# Side-chain edits in a nanobody directed at a MarR family regulator

The target is a MarR family transcriptional regulator from Burkholderiales, possibly a single domain of it: MKEAFIRFLNLKNTLAIKADWLDLTSMQLLEICMVRSDAGQRLTITEAMGLTHVASPATIHRKLFQLLDAGYVTFEYESNNRRTKYLTPTAKSDEHFAKLGTLLLQSAT

The starting nanobody, numbered sequentially along its chain, is: QVQLVESGGGLAKPGGSLRLSCVATGTIFKLNFMGWYRQAPGKDRELVAEIATAGAIIYADSVKGRFTISRDDAKNAVYLQMSDLKSEDTAVYYCNINEFTVVGGQPGEFDYWGQGTRVTVSS

Backbone model:
């Protein structure tokens, strides 16, 4: 199983070289947004900035702006609380993780 | 300290147009939402439109297709172009800035509100 994961890392690193701004911190934040959105438990902006195991709040603030500006995430409101703003992955993010999913499957074979 | 100054309210006829302006003084942090709320007599304050950093926009269903929100970050300004005005648009309109920043190393969320500008349609 180690060899399959190493193949995946090599393919993933090739894809990352083409990404014009996806650094490790930005990628980790986006992955958390994807997992939370899939579970029906989207991150709020304040909650994301408090993920201190990822980075400092100041670093997270900057990376969220970069993800938003590059079109990887957008904001959605809670319908019964219009002041709460949730981070939602966009179609651009779905496409990116679909490519990663393909690489993962290729690496398993 | 952030202060918001609204202008552009007034009296309009049904089918008419008005343009609201709101200018912020002070420091506005990059991750923010600028918008307009309104409150008619005897009703709760409601969101009209909001525009985020990088341009994501939300409109209330009652104003879609009639109102257009925009922002000018160089001027720290947000605008509401109101067209095809109806009597039910009569309200006090409030500018709002909701920002997310770091204060003392900790995440912070702040709301700033204007004093309001009155819009009256055929009264």
């Amino acid at each position: 199983m180690k060899e399959a994961f190493i193949r995946f890392l090599n393919l993933k690193n090739t894809l990352a070289i083409k990404a014009d701004w996806l650094d490790l911190t930005s990628m980790q934040l986006l992955e958390i947004c994807m997992v939370r959105s899939d579970a029906g438990q989207r991150l709020t902006i304040t909650e994301a900035m408090g993920l201190t195991h990822v980075a400092s709040p100041a670093t997270i603030h900057r990376k969220l702006f970069q993800l938003l500006d590059a079109g990887y995430v957008t904001f959605e409101y809670e319908s019964n609380n219009r002041r709460t703003k949730y981070l939602t992955p966009t179609a651009k993010s779905d496409e990116h993780f679909a490519k990663l999913g393909t690489l993962l499957l290729q690496s398993a074979t | 300290q952030v202060q918001l100054v609204e202008s552009g309210g007034g009296l309009a006829k049904p089918g008419g147009s008005l343009r609201l302006s709101c200018v912020a003084t002070g420091t506005i942090f990059k991750l923010n939402f600028m918008g307009w709320y309104r409150q008619a007599p005897g009703k709760d304050r409601e969101l009209v439109a909001e525009i985020a950093t990088a341009g994501a926009i939300i409109y209330a269903d009652s104003v879609k297709g009639r109102f257009t929100i925009s922002r000018d970050d160089a001027k720290n300004a947000v605008y509401l172009q109101m067209s095809d005005l109806k009597s039910e648009d009569t309200a006090v309109y409030y500018c709002n800035i909701n920002e997310f920043t770091v204060v003392g190393g900790q995440p912070g969320e702040f709301d700033y509100w204007g004093q309001g500008t009155r819009v009256t349609v055929s009264s």

Every structure and every effect on binding described here is a computational prediction, and none has been measured.

## A56S+I58K

Carrying A56S+I58K, the binder is predicted to bind worse than the starting design, which serves as the reference. In the binder's CDR2, A56 only grazes target T74, while I58 rests against target Y77. Both positions become more polar, and the variant cannot be placed reliably on the target. Lysine may be a poor partner for the tyrosine ring, but the pair does not separate the two effects.

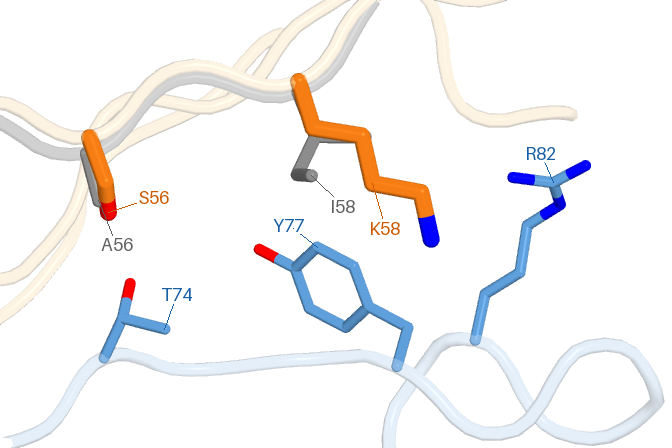
A56S+I58K laid onto the reference pose near target T74, Y77 and R82, with old side chains in gray, new ones in orange and target residues in blue. Throughout, dashed lines are the polar contacts of just the one model drawn; some don't hold up in repeat predictions, and the text doesn't count them.

## F33L+A54P

The computed verdict on F33L+A54P is reduced binding. Binder F33, in CDR1, lies against target I45, F75 and K85, and binder A54, in CDR2, meets target L68. The variant has no dependable binding geometry. Leucine gives up a broad aromatic face and proline constrains the loop backbone, so either could be responsible.

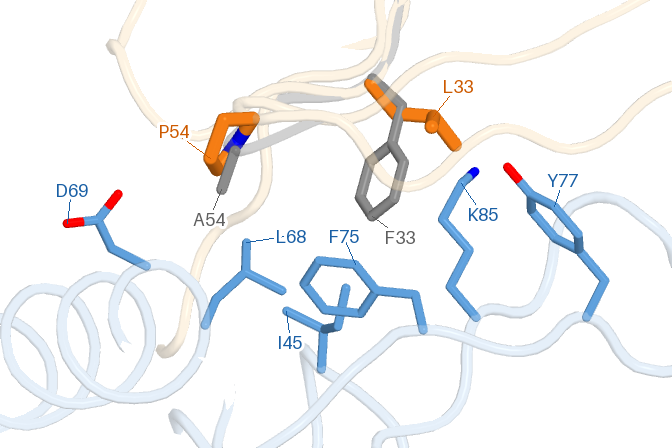
F33L+A54P superimposed on the reference pose, with target I45, L68, D69, F75, Y77 and K85.

## I58F

The I58F variant is predicted to be a weaker binder than the reference. Phenylalanine might in principle stack on target Y77, where the isoleucine sits, yet no convincing complex emerges. Hydrophobicity alone is evidently insufficient, and the compact, branched shape of isoleucine may matter.

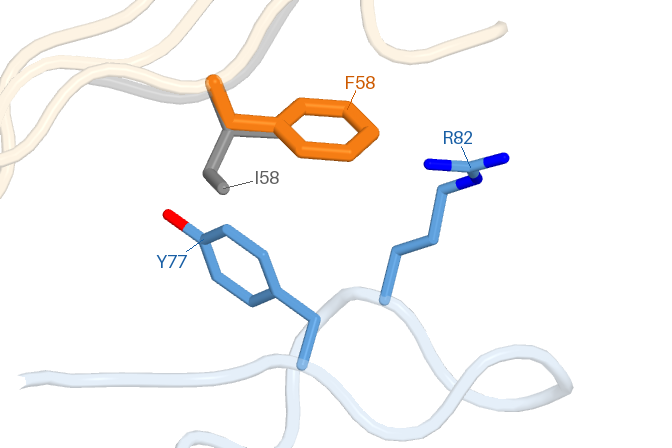
I58F placed on the reference pose beside target Y77 and R82.

## A52I+T101H

For A52I+T101H, the predicted change in binding is a decrease. Binder A52, in CDR2, touches target F75, whereas T101, in CDR3, only brushes target M49 and H61. Both replacements are larger, and the binder's placement becomes uncertain. Crowding is plausible, although it cannot be assigned to either site.

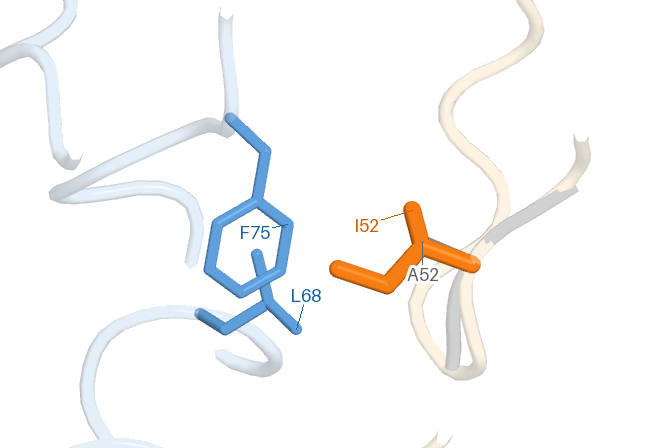
The A52I edit overlaid on the reference pose, with target L68 and F75.

## E50Y+P107L

Under E50Y+P107L, the interface is expected to weaken. Binder E50, in CDR2, forms a hydrogen bond to target Y77 and a salt bridge with target K85. Binder P107, in CDR3, lies against target M49 and P57. The variant, which lacks a reliable pose, removes both a complementary charge and a rigid ring that may shape the loop.

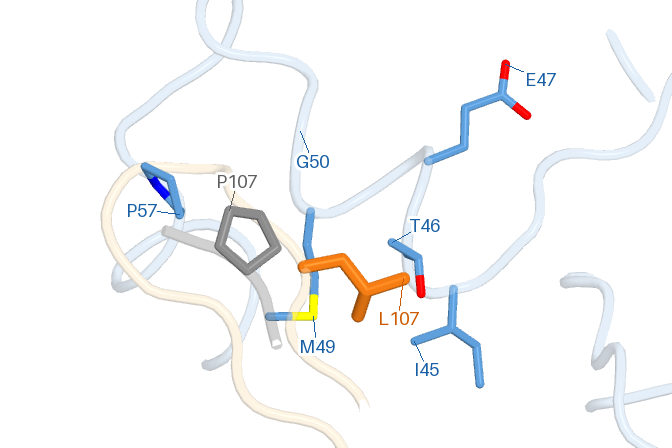
The P107L edit laid onto the reference pose among target I45, T46, E47, M49, G50 and P57.

## A54N+F100L

With A54N+F100L, the binder is modelled as binding worse than the reference. Binder F100, in CDR3, contacts target I45 and makes a backbone hydrogen bond to target H61. The edits shrink this side chain and put a polar amide where binder A54 meets the nonpolar target L68. Either could explain why the variant finds no well-defined position.

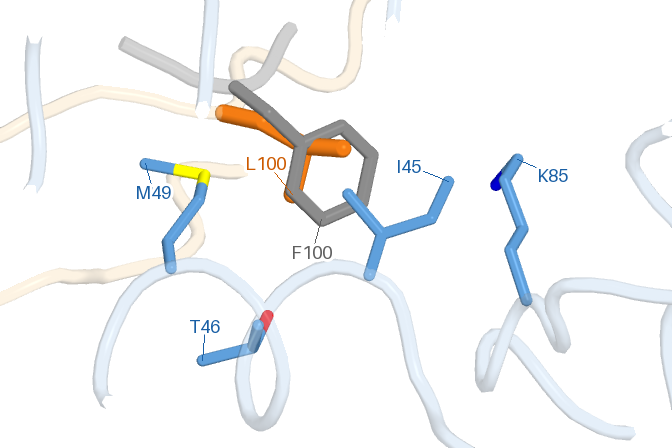
The F100L edit with target I45, T46, M49 and K85.

## I58K

The predicted verdict on I58K alone is reduced binding. The isoleucine contact with target Y77 gives way to an unresolved arrangement, so the lysine is detrimental even without A56S. Taken with I58F, this suggests that a moderately sized aliphatic group suits the site better than a flexible cation or an aromatic ring.

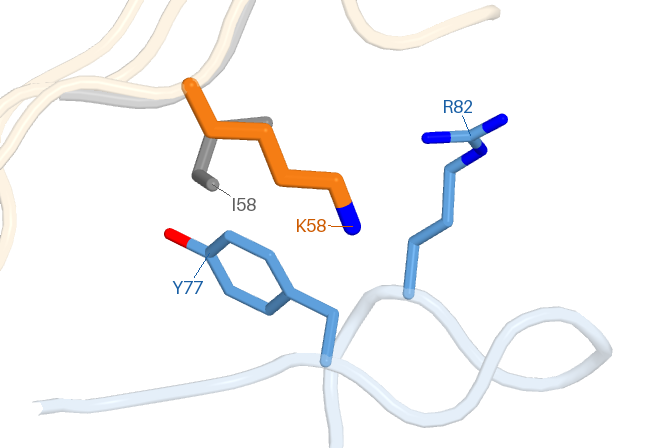
I58K superimposed on the reference pose near target Y77 and R82.

## F33I

The F33I variant is computed to bind more weakly than the reference. Its interface is too uncertain to describe. Isoleucine remains hydrophobic but, like leucine, probably cannot span target I45, F75 and K85 as the phenylalanine ring does.

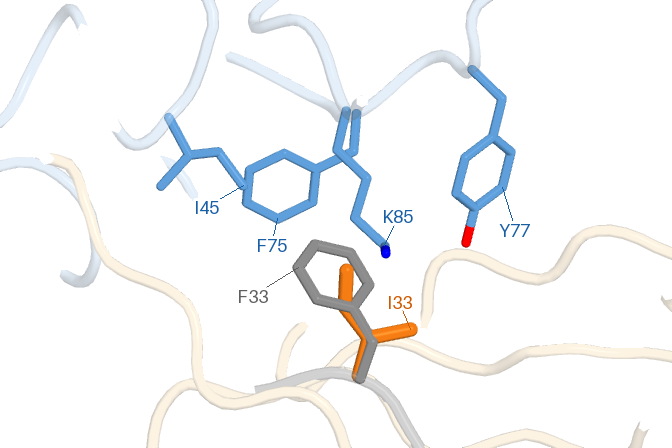
F33I overlaid on the reference pose, with target I45, F75, Y77 and K85.

## F29D

For F29D, predicted binding decreases. Binder F29, in CDR1, has no persistent contact with the target, so the contacts do not explain the loss of a credible pose. A phenylalanine here often supports the CDR1 loop from within, a role that a charged aspartate would fill poorly.

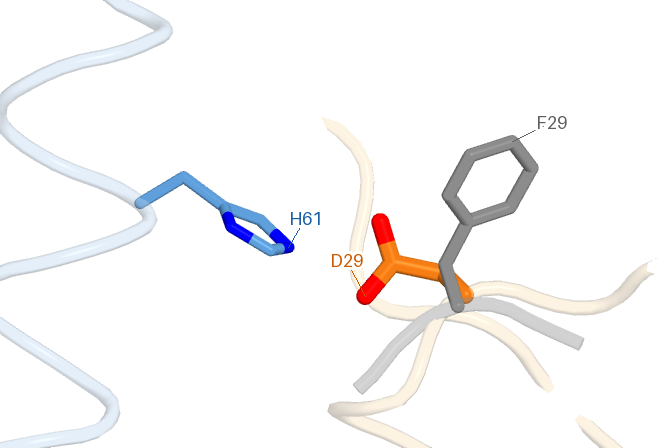
F29D placed on the reference pose, with target H61.

## F100L

Under F100L alone, the modelled interface becomes weaker, and the binder's position is again ill-defined. This edit therefore does harm without A54N. Leucine can still form backbone hydrogen bonds, which suggests that the ring is needed to cover target I45 or to hold the binder backbone near target H61.

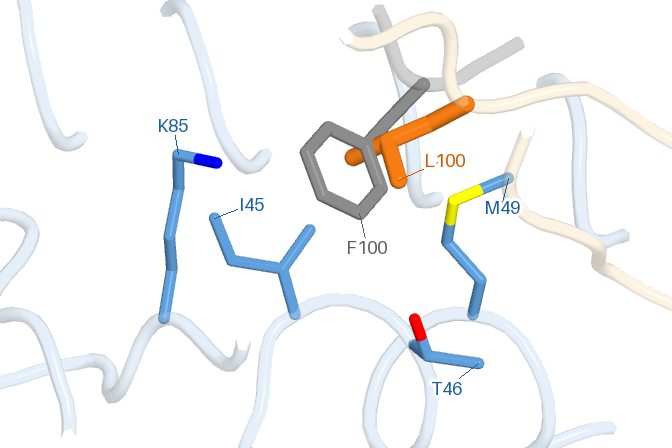
F100L shown with target I45, T46, M49 and K85.

## E50Y

Carrying only E50Y, the binder is expected to bind worse than the reference. No trustworthy arrangement replaces the glutamate's bonds to target Y77 and K85. Tyrosine can form hydrogen bonds, but it is bulkier and cannot balance the lysine's charge, which may explain the decline.

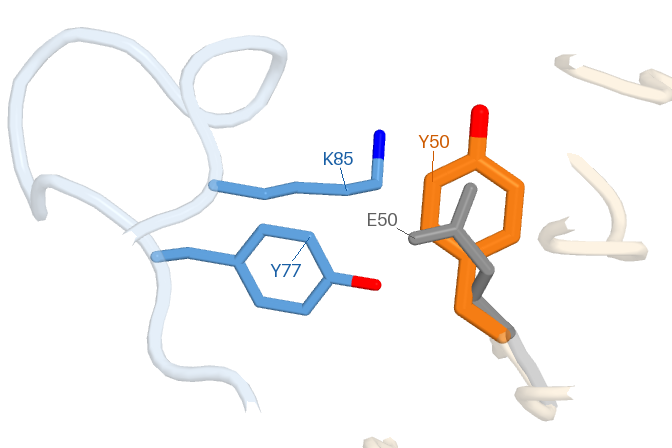
E50Y laid onto the reference pose beside target Y77 and K85.

## F100P

The computed verdict on F100P is reduced binding, with no settled pose. Proline removes the aromatic ring that meets target I45, restricts the backbone and lacks an amide hydrogen, potentially disturbing the bond to target H61. Loss of the ring is the feature it shares with F100L. The starting design remains the reference.

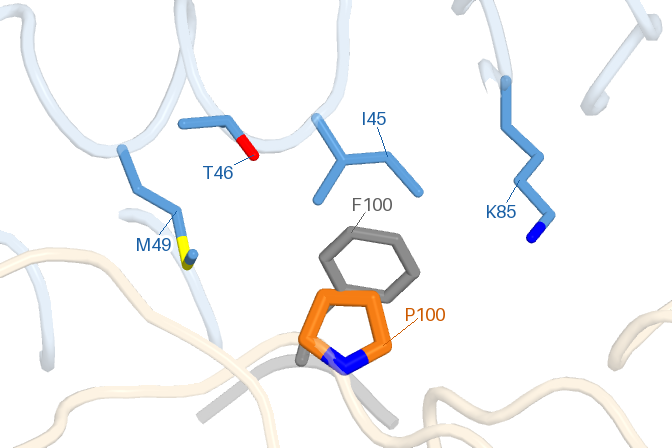
F100P with target I45, T46, M49 and K85.

## L31N

The L31N variant is predicted to be a far stronger binder than the reference. In the binder's CDR1, leucine rests on target H61, whereas asparagine lies against target F65. Contacts also appear in CDR2, between binder E50 and target F75 and between binder A54 and target D69. The shorter, polar side chain may let the loops seat more closely along the target helix. L31N is carried forward in the new reference.

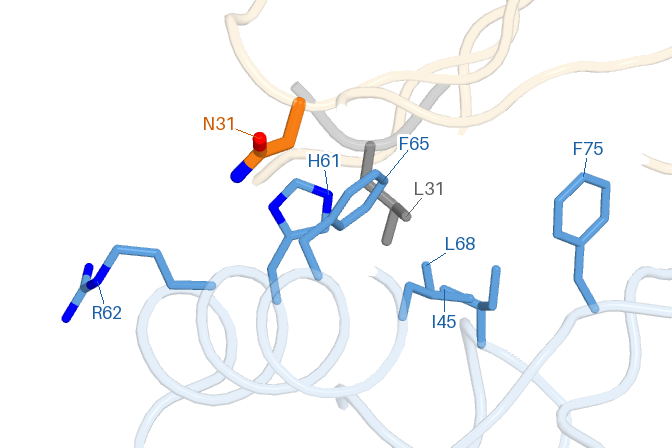
L31N among target I45, H61, R62, F65, L68 and F75.

## N31G

For N31G, the predicted change in binding is a large decrease. Glycine removes the side chain that meets target F65, and the complex is no longer modelled with confidence. Smaller is therefore not simply better at binder position 31. Asparagine may offer enough surface for contact without the bulk of leucine or the flexibility of glycine.

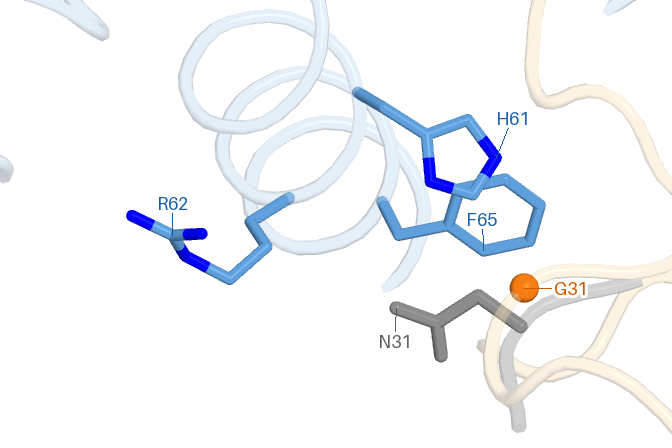
N31G superimposed on the reference pose near target H61, R62 and F65.

## F29D+F100I

Under F29D+F100I, the interface is expected to become much weaker. In this reference, binder F100 covers target I45 and M49 and keeps its backbone bond to target H61, while binder F29 still makes no lasting contact. The variant has no reliable placement. Its edits cannot be separated, though the result agrees with the earlier losses from F29D and from replacing the ring at position 100.

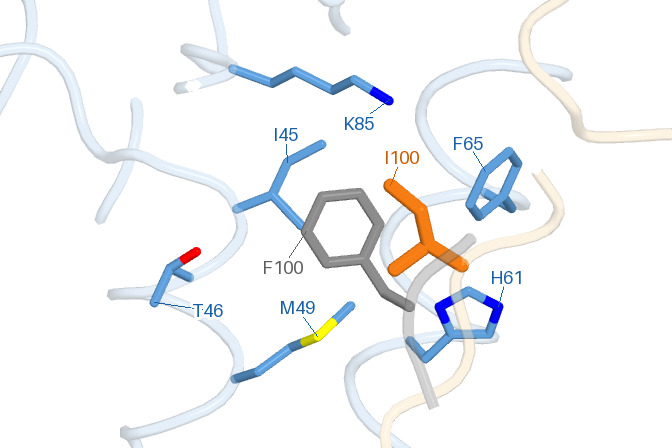
The F100I edit with target I45, T46, M49, H61, F65 and K85.

## A52L

Carrying A52L, the binder is predicted to bind far worse than the reference. Binder A52 now only skims target F65 and F75, but a larger hydrophobic group yields an uncertain complex instead of a tighter fit. As with the variant containing A52I, the likely inference is that little room is available beside these rings.

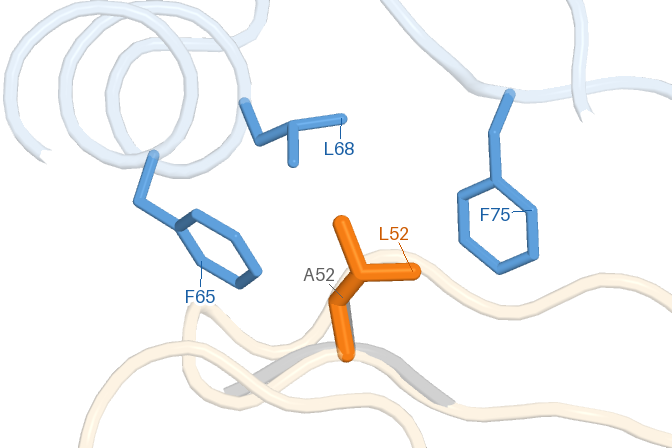
A52L overlaid on the reference pose, with target F65, L68 and F75.

## G55R+N96V

The computed verdict on G55R+N96V is greatly improved binding. Binder G55, in CDR2, has no regular target contact, whereas the arginine reaches target D69 and G71. The acidic D69 may suit it, although no salt bridge is modelled and the like charge of target K92 is close. Binder position 96, at the base of CDR3, stays clear of the target as either residue, so any effect of valine is presumably indirect.

The surrounding contacts also shift. Binder N31 gains a backbone hydrogen bond to target H61, and binder A52 settles against target F75. Binder T53 leaves target F65 and forms a hydrogen bond to the backbone of target L68, while binder A54 loses target D69. Neither edit is tested alone, so the gain belongs to the pair, and both are retained.

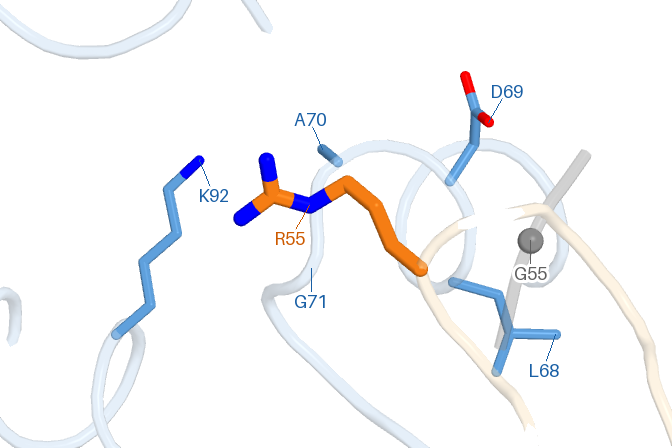
The G55R edit with target L68, D69, A70, G71 and K92.

## The design carrying L31N+G55R+N96V

The best design overall has a confidently modelled interface and is predicted to bind far better than the starting nanobody.

Its sequence is: QVQLVESGGGLAKPGGSLRLSCVATGTIFKNNFMGWYRQAPGKDRELVAEIATARAIIYADSVKGRFTISRDDAKNAVYLQMSDLKSEDTAVYYCVINEFTVVGGQPGEFDYWGQGTRVTVSS

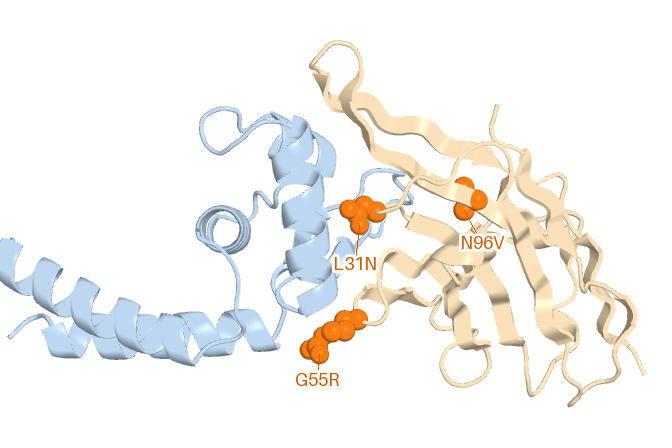
The final complex, with the target in pale blue, the binder in pale orange and side chains that differ from the start as orange spheres.

## What the target asks of a binder

The predictions favor aromatic side chains at binder positions 33 and 100. F33 spans target I45, F65, F75 and K85, while F100 covers target I45 and M49 and bonds through its backbone to H61. They also favor an acid at position 50, which pairs with target K85 and Y77, a small residue at 52 beside target F75, and isoleucine at 58 against target F75 and Y77.

Along the target helix, asparagine is preferred at binder position 31, next to target H61 and F65. Arginine at 55, near target D69, is favored together with valine at 96. The binder's CDR3 completes the interface, with N98 bonded to target K85, D111 paired with target R83, and V102 and P107 against target P57, although none of these positions is tested alone.

The predictions argue against replacing the rings at binder positions 33 and 100 with aliphatic residues, exchanging E50 for tyrosine, enlarging A52, or placing lysine or phenylalanine at 58. They also disfavor glycine at 31 and aspartate at 29, the latter showing that a residue without steady target contact can still matter.